Fitting a nanobody to a Thermosipho cupin

How can a binder cover greasy side chains without stranding the charges beside them? This site on a cupin from Thermosipho sets aromatic rings, a proline and isoleucines among glutamates and basic residues, which need water or polar partners.

The target sequence: MNNKYSYRNNKPVLDKEGIIGTRFFENKKIQIVHISIAPFYELKAHRSDVDALLYVLSGTVEVEIGNEVLKLEKDELVEFPKDVLHSVKNIGEKEAKVLVMKILG

The starting nanobody (VHH): ELQLVESGGGLVQAGGSLTVSCAASGFTLSSYITHWSRQAPGKERELVATINKSGKTLYADTVKGRFTISRDNAKNTLYLQMNSLKPEDTAMYYCARLRFGRNAYTYWGQGTQVTVSG

Structure prediction before any mutation:
Amino acid sequence: MNNKYSYRNNKPVLDKEGIIGTRFFENKKIQIVHISIAPFYELKAHRSDVDALLYVLSGTVEVEIGNEVLKLEKDELVEFPKDVLHSVKNIGEKEAKVLVMKILG
Amino acid sequence: ELQLVESGGGLVQAGGSLTVSCAASGFTLSSYITHWSRQAPGKERELVATINKSGKTLYADTVKGRFTISRDNAKNTLYLQMNSLKPEDTAMYYCARLRFGRNAYTYWGQGTQVTVSG
Repeated sequence: MNNKYSYRNNKPVLDKEGIIGTRFFENKKIQIVHISIAPFYELKAHRSDVDALLYVLSGTVEVEIGNEVLKLEKDELVEFPKDVLHSVKNIGEKEAKVLVMKILG
Repeated sequence: ELQLVESGGGLVQAGGSLTVSCAASGFTLSSYITHWSRQAPGKERELVATINKSGKTLYADTVKGRFTISRDNAKNTLYLQMNSLKPEDTAMYYCARLRFGRNAYTYWGQGTQVTVSG
């Protein structure tokens, strides 16, 4: 039985120019997606039917949550409340990497 | 061997225009996301403009409407046309290639100095 999970061993669930999202863990309670974002590229505003967390692995991102705009760097985290519009933009000059963790149950 | 060589920097008066260029060798520019960044004395490097594989361009708010990034695929050269220059545009300008994805990294040129007087 192998309990190790790596985004490097999974195919992306989102793969477009400047954005690569790879789901590499999911059970009844949580879904975890690794997302790479190119400079100035943006995960455009959307809302989710579940609460989520965004954690910055590397780089610098600007996050819009409702009417708030926050700048996050490595090892910082923000909540995406259920049904609130949010977006994530890479404002740095290098690739940004984040984890999005959806709380399912 | 991969190389990015910037040129065209110089001294220009406020309100003036200047084009800097970046000659690439050892790889095809249109196969990568590439960008211009700049670093003013005592400041952190900041992203100025990007151009993707298909030619889509994105800009920092501070340069929108004044700067234009472009690419000549036949010459394998990246350009930054800078109009309406301001003293705060004074910086070392770097071109860069981003290898995006699993083995991501950024490859930088040596930079070209742009100095805006006035």

All structures and effects here are predictions, and none comes from a measurement. Numbering runs sequentially along each chain, not by an antibody scheme. Every change is in the nanobody, and each mutant is built on and compared with the running best, initially the starting design.

What comes of F to Y at position 100 with N to S at position 103? In CDR3, F100 lies against the target's G18 to I20, S36 to A38 and E95, while N103 grazes target R8. Computed binding goes down, and no reliable pose emerges. The added hydroxyl may suit this largely nonpolar patch poorly, though the serine could also be responsible.

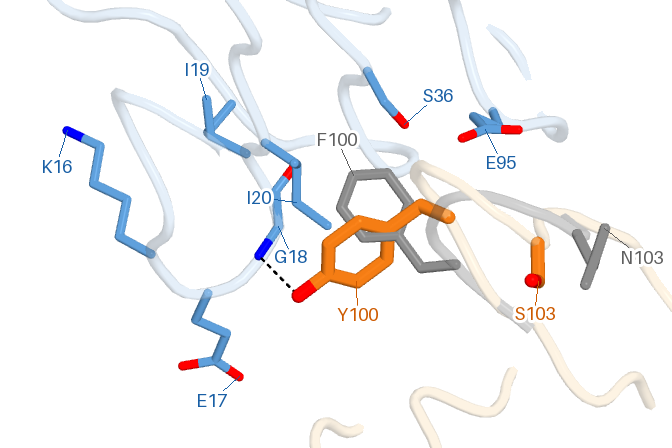
F to Y at 100 and N to S at 103, with old side chains gray, new ones orange and target residues, including I19, I20 and E95, blue. These views use one predicted model apiece and draw its polar contacts as dashes; a bond that most other predictions lack is treated as absent in the text.

How does H to E at position 35 fare with A to K at position 104? H35 in CDR1 hydrogen-bonds to the backbone of target E93, and A104 in CDR3 touches target E95. The calculation disfavors the pair. Its geometry is uncertain, but a glutamate facing E93 could bring charge repulsion.

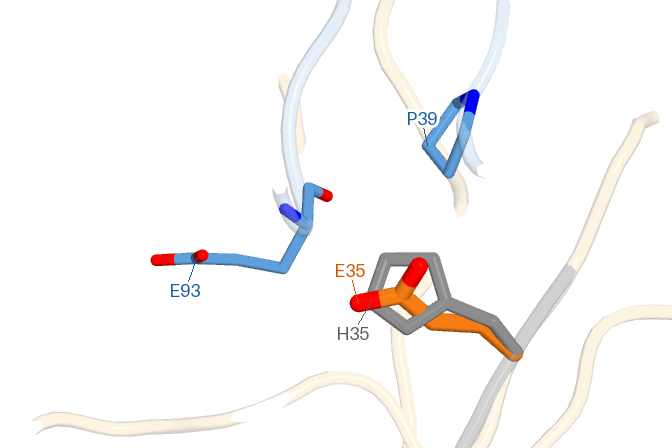
H to E at 35, overlaid on the earlier pose beside target P39 and E93.

What about R to F at position 102 and A to I at position 104? R102 in CDR3 hydrogen-bonds to the target backbone at R8 and N10, while A104 meets target E95. This mutant is expected to reduce affinity and cannot be placed reliably. Phenylalanine cannot supply arginine's hydrogen bonds, which is one possible cost.

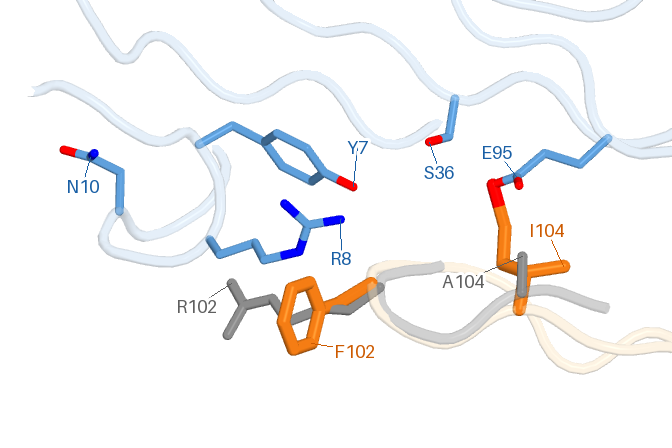
R to F at 102 and A to I at 104, near target R8, N10 and E95.

What follows from T to V at position 50 and L to Y at position 98? T50 in CDR2 rests on target P39 and F40, and L98 in CDR3 on target A38 and P39. The modelled interaction gets weaker, with unresolved contacts. Crowding by tyrosine or loss of the threonine hydroxyl might explain it.

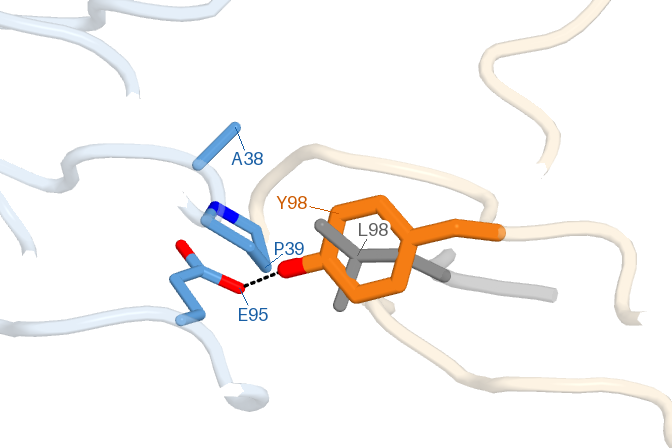
L to Y at 98, beside target A38, P39 and E95.

Does T to W at position 106 matter, where CDR3 only brushes target E93 and K94? It is predicted to destabilize the complex. No dependable structure shows why, though this charged edge may accommodate a large ring poorly.

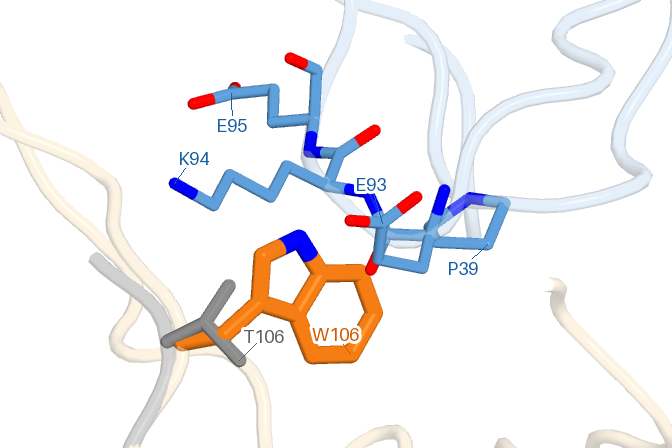
T to W at 106, overlaid on the earlier pose near target E93 and K94.

What happens with Y to I at position 59 and L to W at position 98? Y59 in CDR2 skims target F40, and L98 contacts target A38 and P39. Computed binding falls. The pose is uncertain, but tryptophan may be too bulky beside the proline.

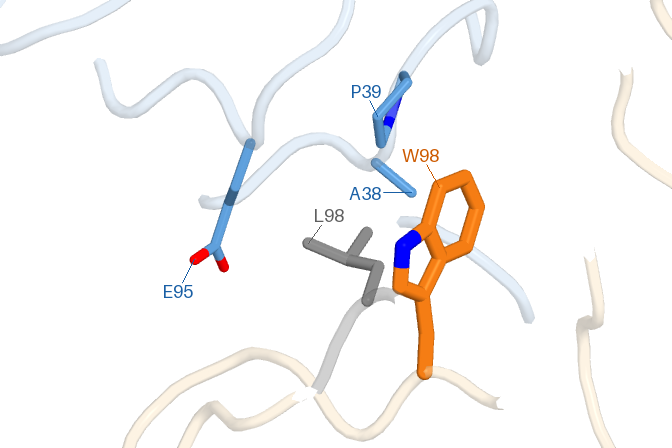
L to W at 98, with target A38, P39 and E95.

How do S to Y at position 54 and T to D at position 106 perform? S54 in CDR2 just reaches target E17, and T106 just reaches target E93 and K94. The pair is disfavored by the calculation, so the starting design remains the running best. With no trustworthy pose, repulsion between aspartate and E93 is only a guess.

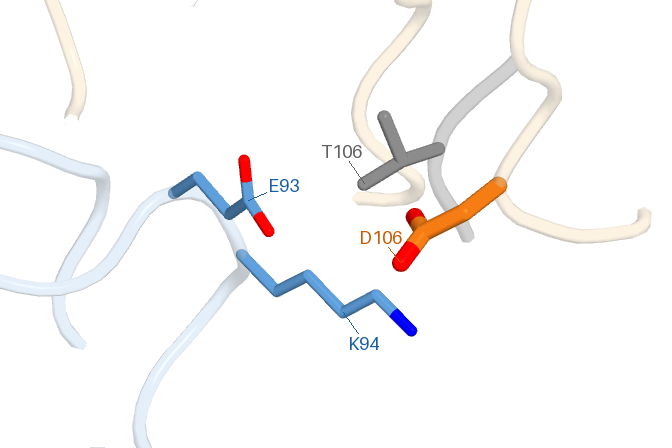
T to D at 106, beside target E93 and K94.

What does L to M at position 58 do, where CDR2 leans on target F40 and Y41? Computed binding goes up, and this mutant becomes the running best. Methionine touches the same rings, so the contacts alone do not explain the gain. Its flexible chain and polarizable sulfur may fit them more comfortably.

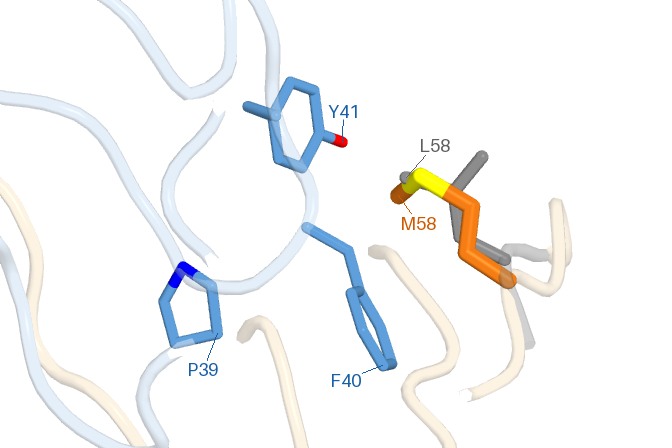
L to M at 58, with target P39, F40 and Y41.

And T to L at position 50, whose threonine now rests on target F40? The modelled interaction weakens. Leucine reaches both P39 and F40 on the target, but the nanobody's framework residue L47 loses contact with target G92. The larger side chain may gain its own contact by displacing a neighbor.

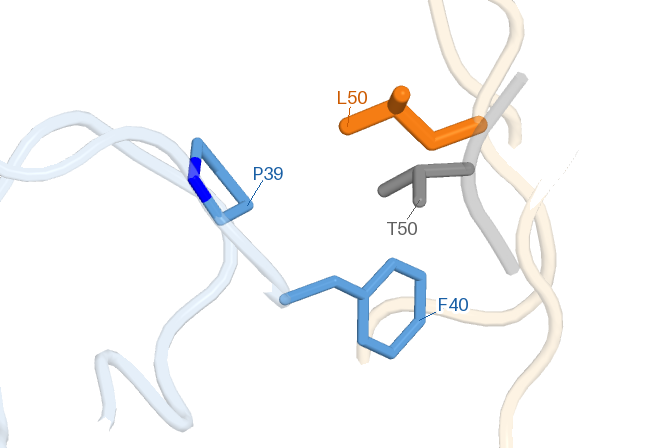
T to L at 50, beside target P39 and F40.

What results from M to I at position 58 with G to R at position 101? M58 covers target F40 and Y41, while G101 in CDR3 lightly touches target I20 and E95. Computed binding drops sharply, leaving no credible pose. Branched isoleucine may fit the rings badly, or the loop may need glycine's small size and flexibility.

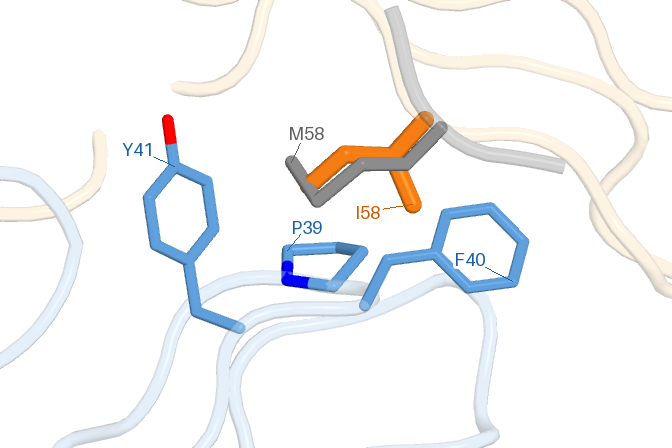
M to I at 58, with target P39, F40 and Y41.

What if G to R at position 101 comes instead with K to S at position 53, a CDR2 residue grazing target E17? This is expected to reduce affinity greatly. The contacts are again unresolved. The shared arginine is the natural suspect, although neither mutant isolates it.

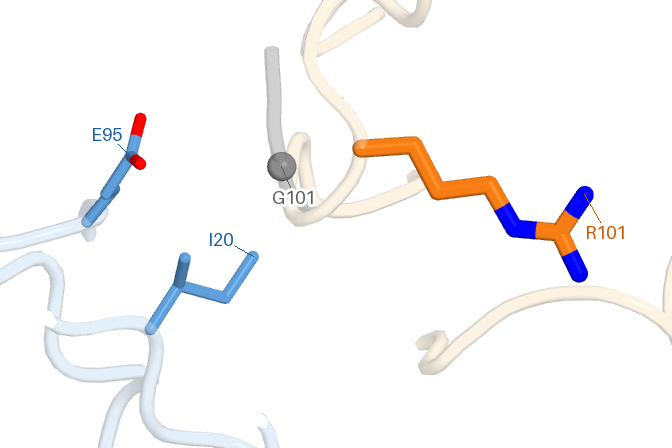
G to R at 101, near target I20 and E95.

How about T to M at position 50, against target F40, with G to H at position 101, next to target I20 and E95? The calculation strongly disfavors them and settles on no clear arrangement. Both add bulk where room may be scarce.

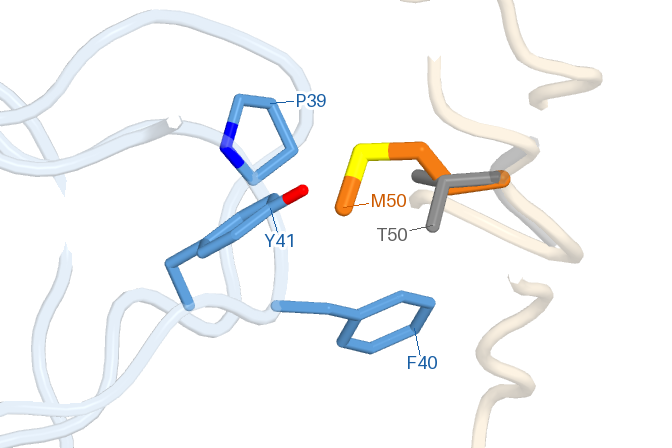
T to M at 50, overlaid on the earlier pose with target P39, F40 and Y41.

What is the effect of L to V at position 98 and F to I at position 100? L98 meets target A38 and P39, and F100 spans the patch around target I20 and S36. The pair is predicted to stabilize the complex, and both changes join the running best. V98 keeps P39 but gives up A38, I100 keeps all of phenylalanine's partners except target I37, and the nanobody's I33 gains contact with target Y41. Compact, branched side chains may let the surfaces settle together, though neither change can be credited alone.

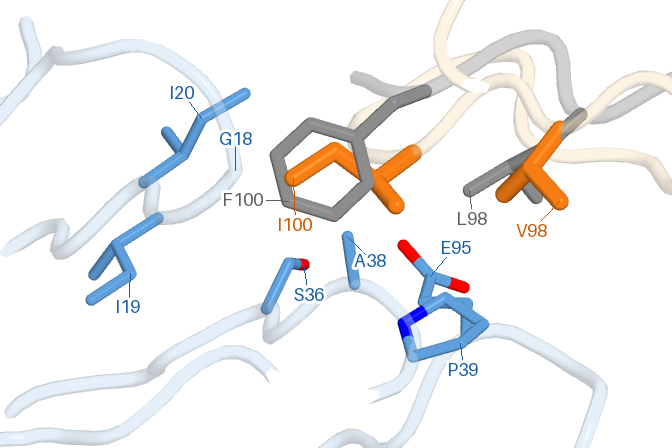
L to V at 98 and F to I at 100, with target residues including I20, S36, A38 and P39.

How does H to R at position 35 affect a residue that hydrogen-bonds to the backbone of target E93? The modelled interaction gets much weaker, despite the complementary charge. No reliable pose is available, but the result suggests that histidine's size and bonding geometry matter more than charge, consistent with the earlier glutamate mutant.

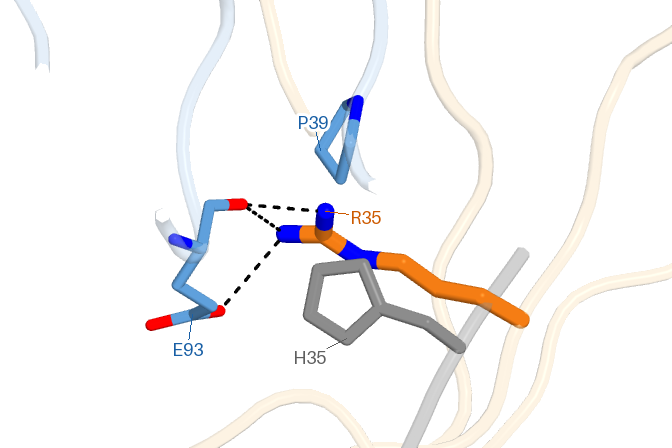
H to R at 35, beside target P39 and E93.

What about V to M at position 98, where valine sits against target P39? Computed binding goes down. Methionine touches target A38, P39 and K94, but the nanobody's H35 loses its hydrogen bond to target E93. The wider reach probably fails to repay that loss.

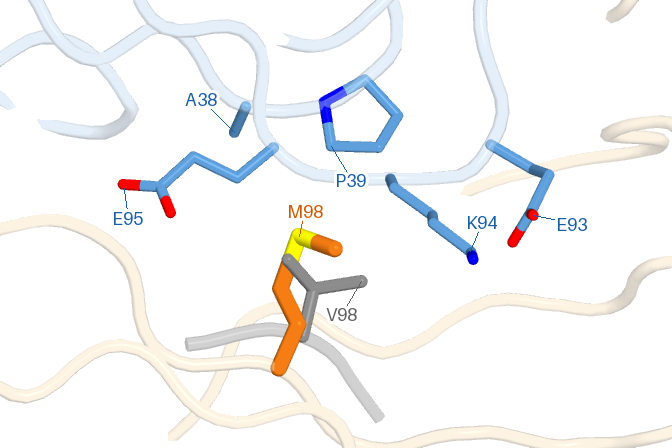
V to M at 98, near target A38, P39, E93 and K94.

What comes of N to T at position 52 with R to P at position 102? N52 in CDR2 hydrogen-bonds to target E17 and Y41, and R102 to the backbone of target R8. Together they are expected to enhance affinity, and both are carried forward. Those hydrogen bonds disappear: T52 rests on Y41, and P102 only skims target Y7 and R8. However, the nanobody's T50 gains a hydrogen bond to the backbone of target P39. That bond, or a loop stiffened by proline, may outweigh the losses.

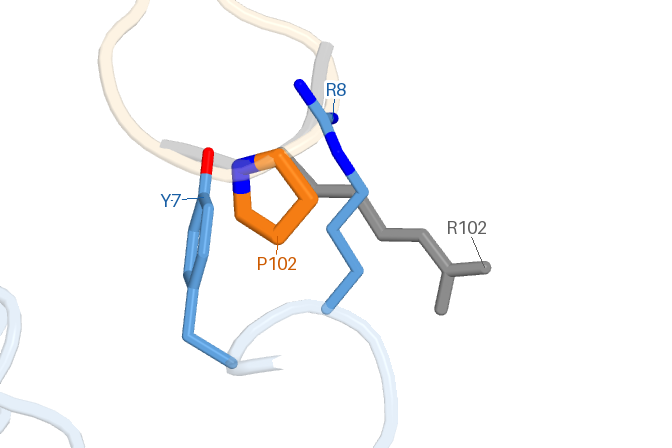
R to P at 102, beside target Y7 and R8.

How do M to D at position 58 and I to L at position 100 fare? M58 lies on target F40 and Y41, and I100 on the patch around target I20. They are predicted to destabilize the complex severely, and the pose is unclear. A charge against aromatic rings is a likely cost, though leucine's different branching may contribute.

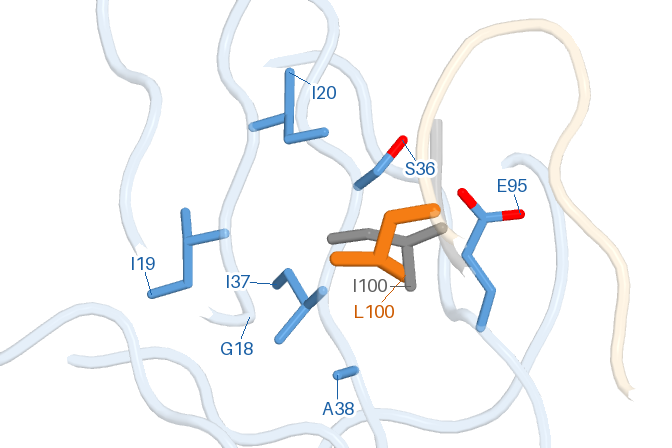
I to L at 100, with target residues including I19, I20, S36 and A38.

What follows from V to W at position 98, against target P39, and T to R at position 106, brushing target K94? Computed binding falls steeply, with no dependable placement. Tryptophan may crowd the proline, and arginine may repel the lysine.

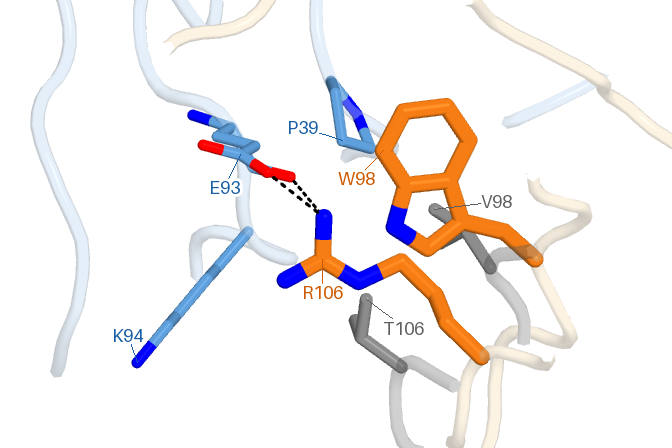
V to W at 98 and T to R at 106, near target P39, E93 and K94.

The overall best design carries N to T at position 52, L to M at 58, L to V at 98, F to I at 100 and R to P at 102. The calculation strongly favors it over the start, with moderate confidence in its predicted interface.

Its sequence: ELQLVESGGGLVQAGGSLTVSCAASGFTLSSYITHWSRQAPGKERELVATITKSGKTMYADTVKGRFTISRDNAKNTLYLQMNSLKPEDTAMYYCARVRIGPNAYTYWGQGTQVTVSG

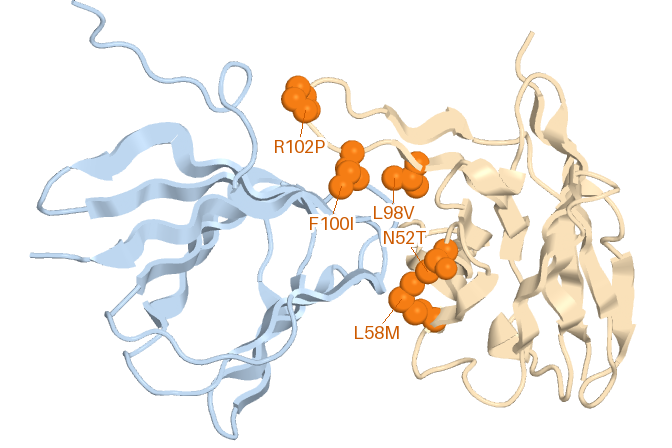
The whole final complex, with the target pale blue, the nanobody pale orange and side chains that differ from the start as orange spheres.

What does this target want from a binder? The predictions favor nonpolar side chains of moderate size. The target's P39, F40 and Y41 are covered by the nanobody's I33, L47, T50, T52, M58 and V98, with flexible methionine preferred at 58 and compact valine at 98. Isoleucine at 100 covers the patch around target I20, and framework W108 lies against target E93 and K94.

The favored hydrogen bonds each involve a backbone. The nanobody's H35 and T50 side chains bond to the target backbone at E93 and P39, while its own backbone at K53 and G101 bonds to target E17 and E95. Proline at 102 is favored at least in company with threonine at 52.

The predictions argue against arginine at 35, larger residues at 50 and 98, and tryptophan at 106. On the less direct evidence of paired changes, they also favor keeping glycine at 101 and avoiding negative charge at 35 and 58. They favor a close fit that preserves neighboring contacts over added bulk or charge.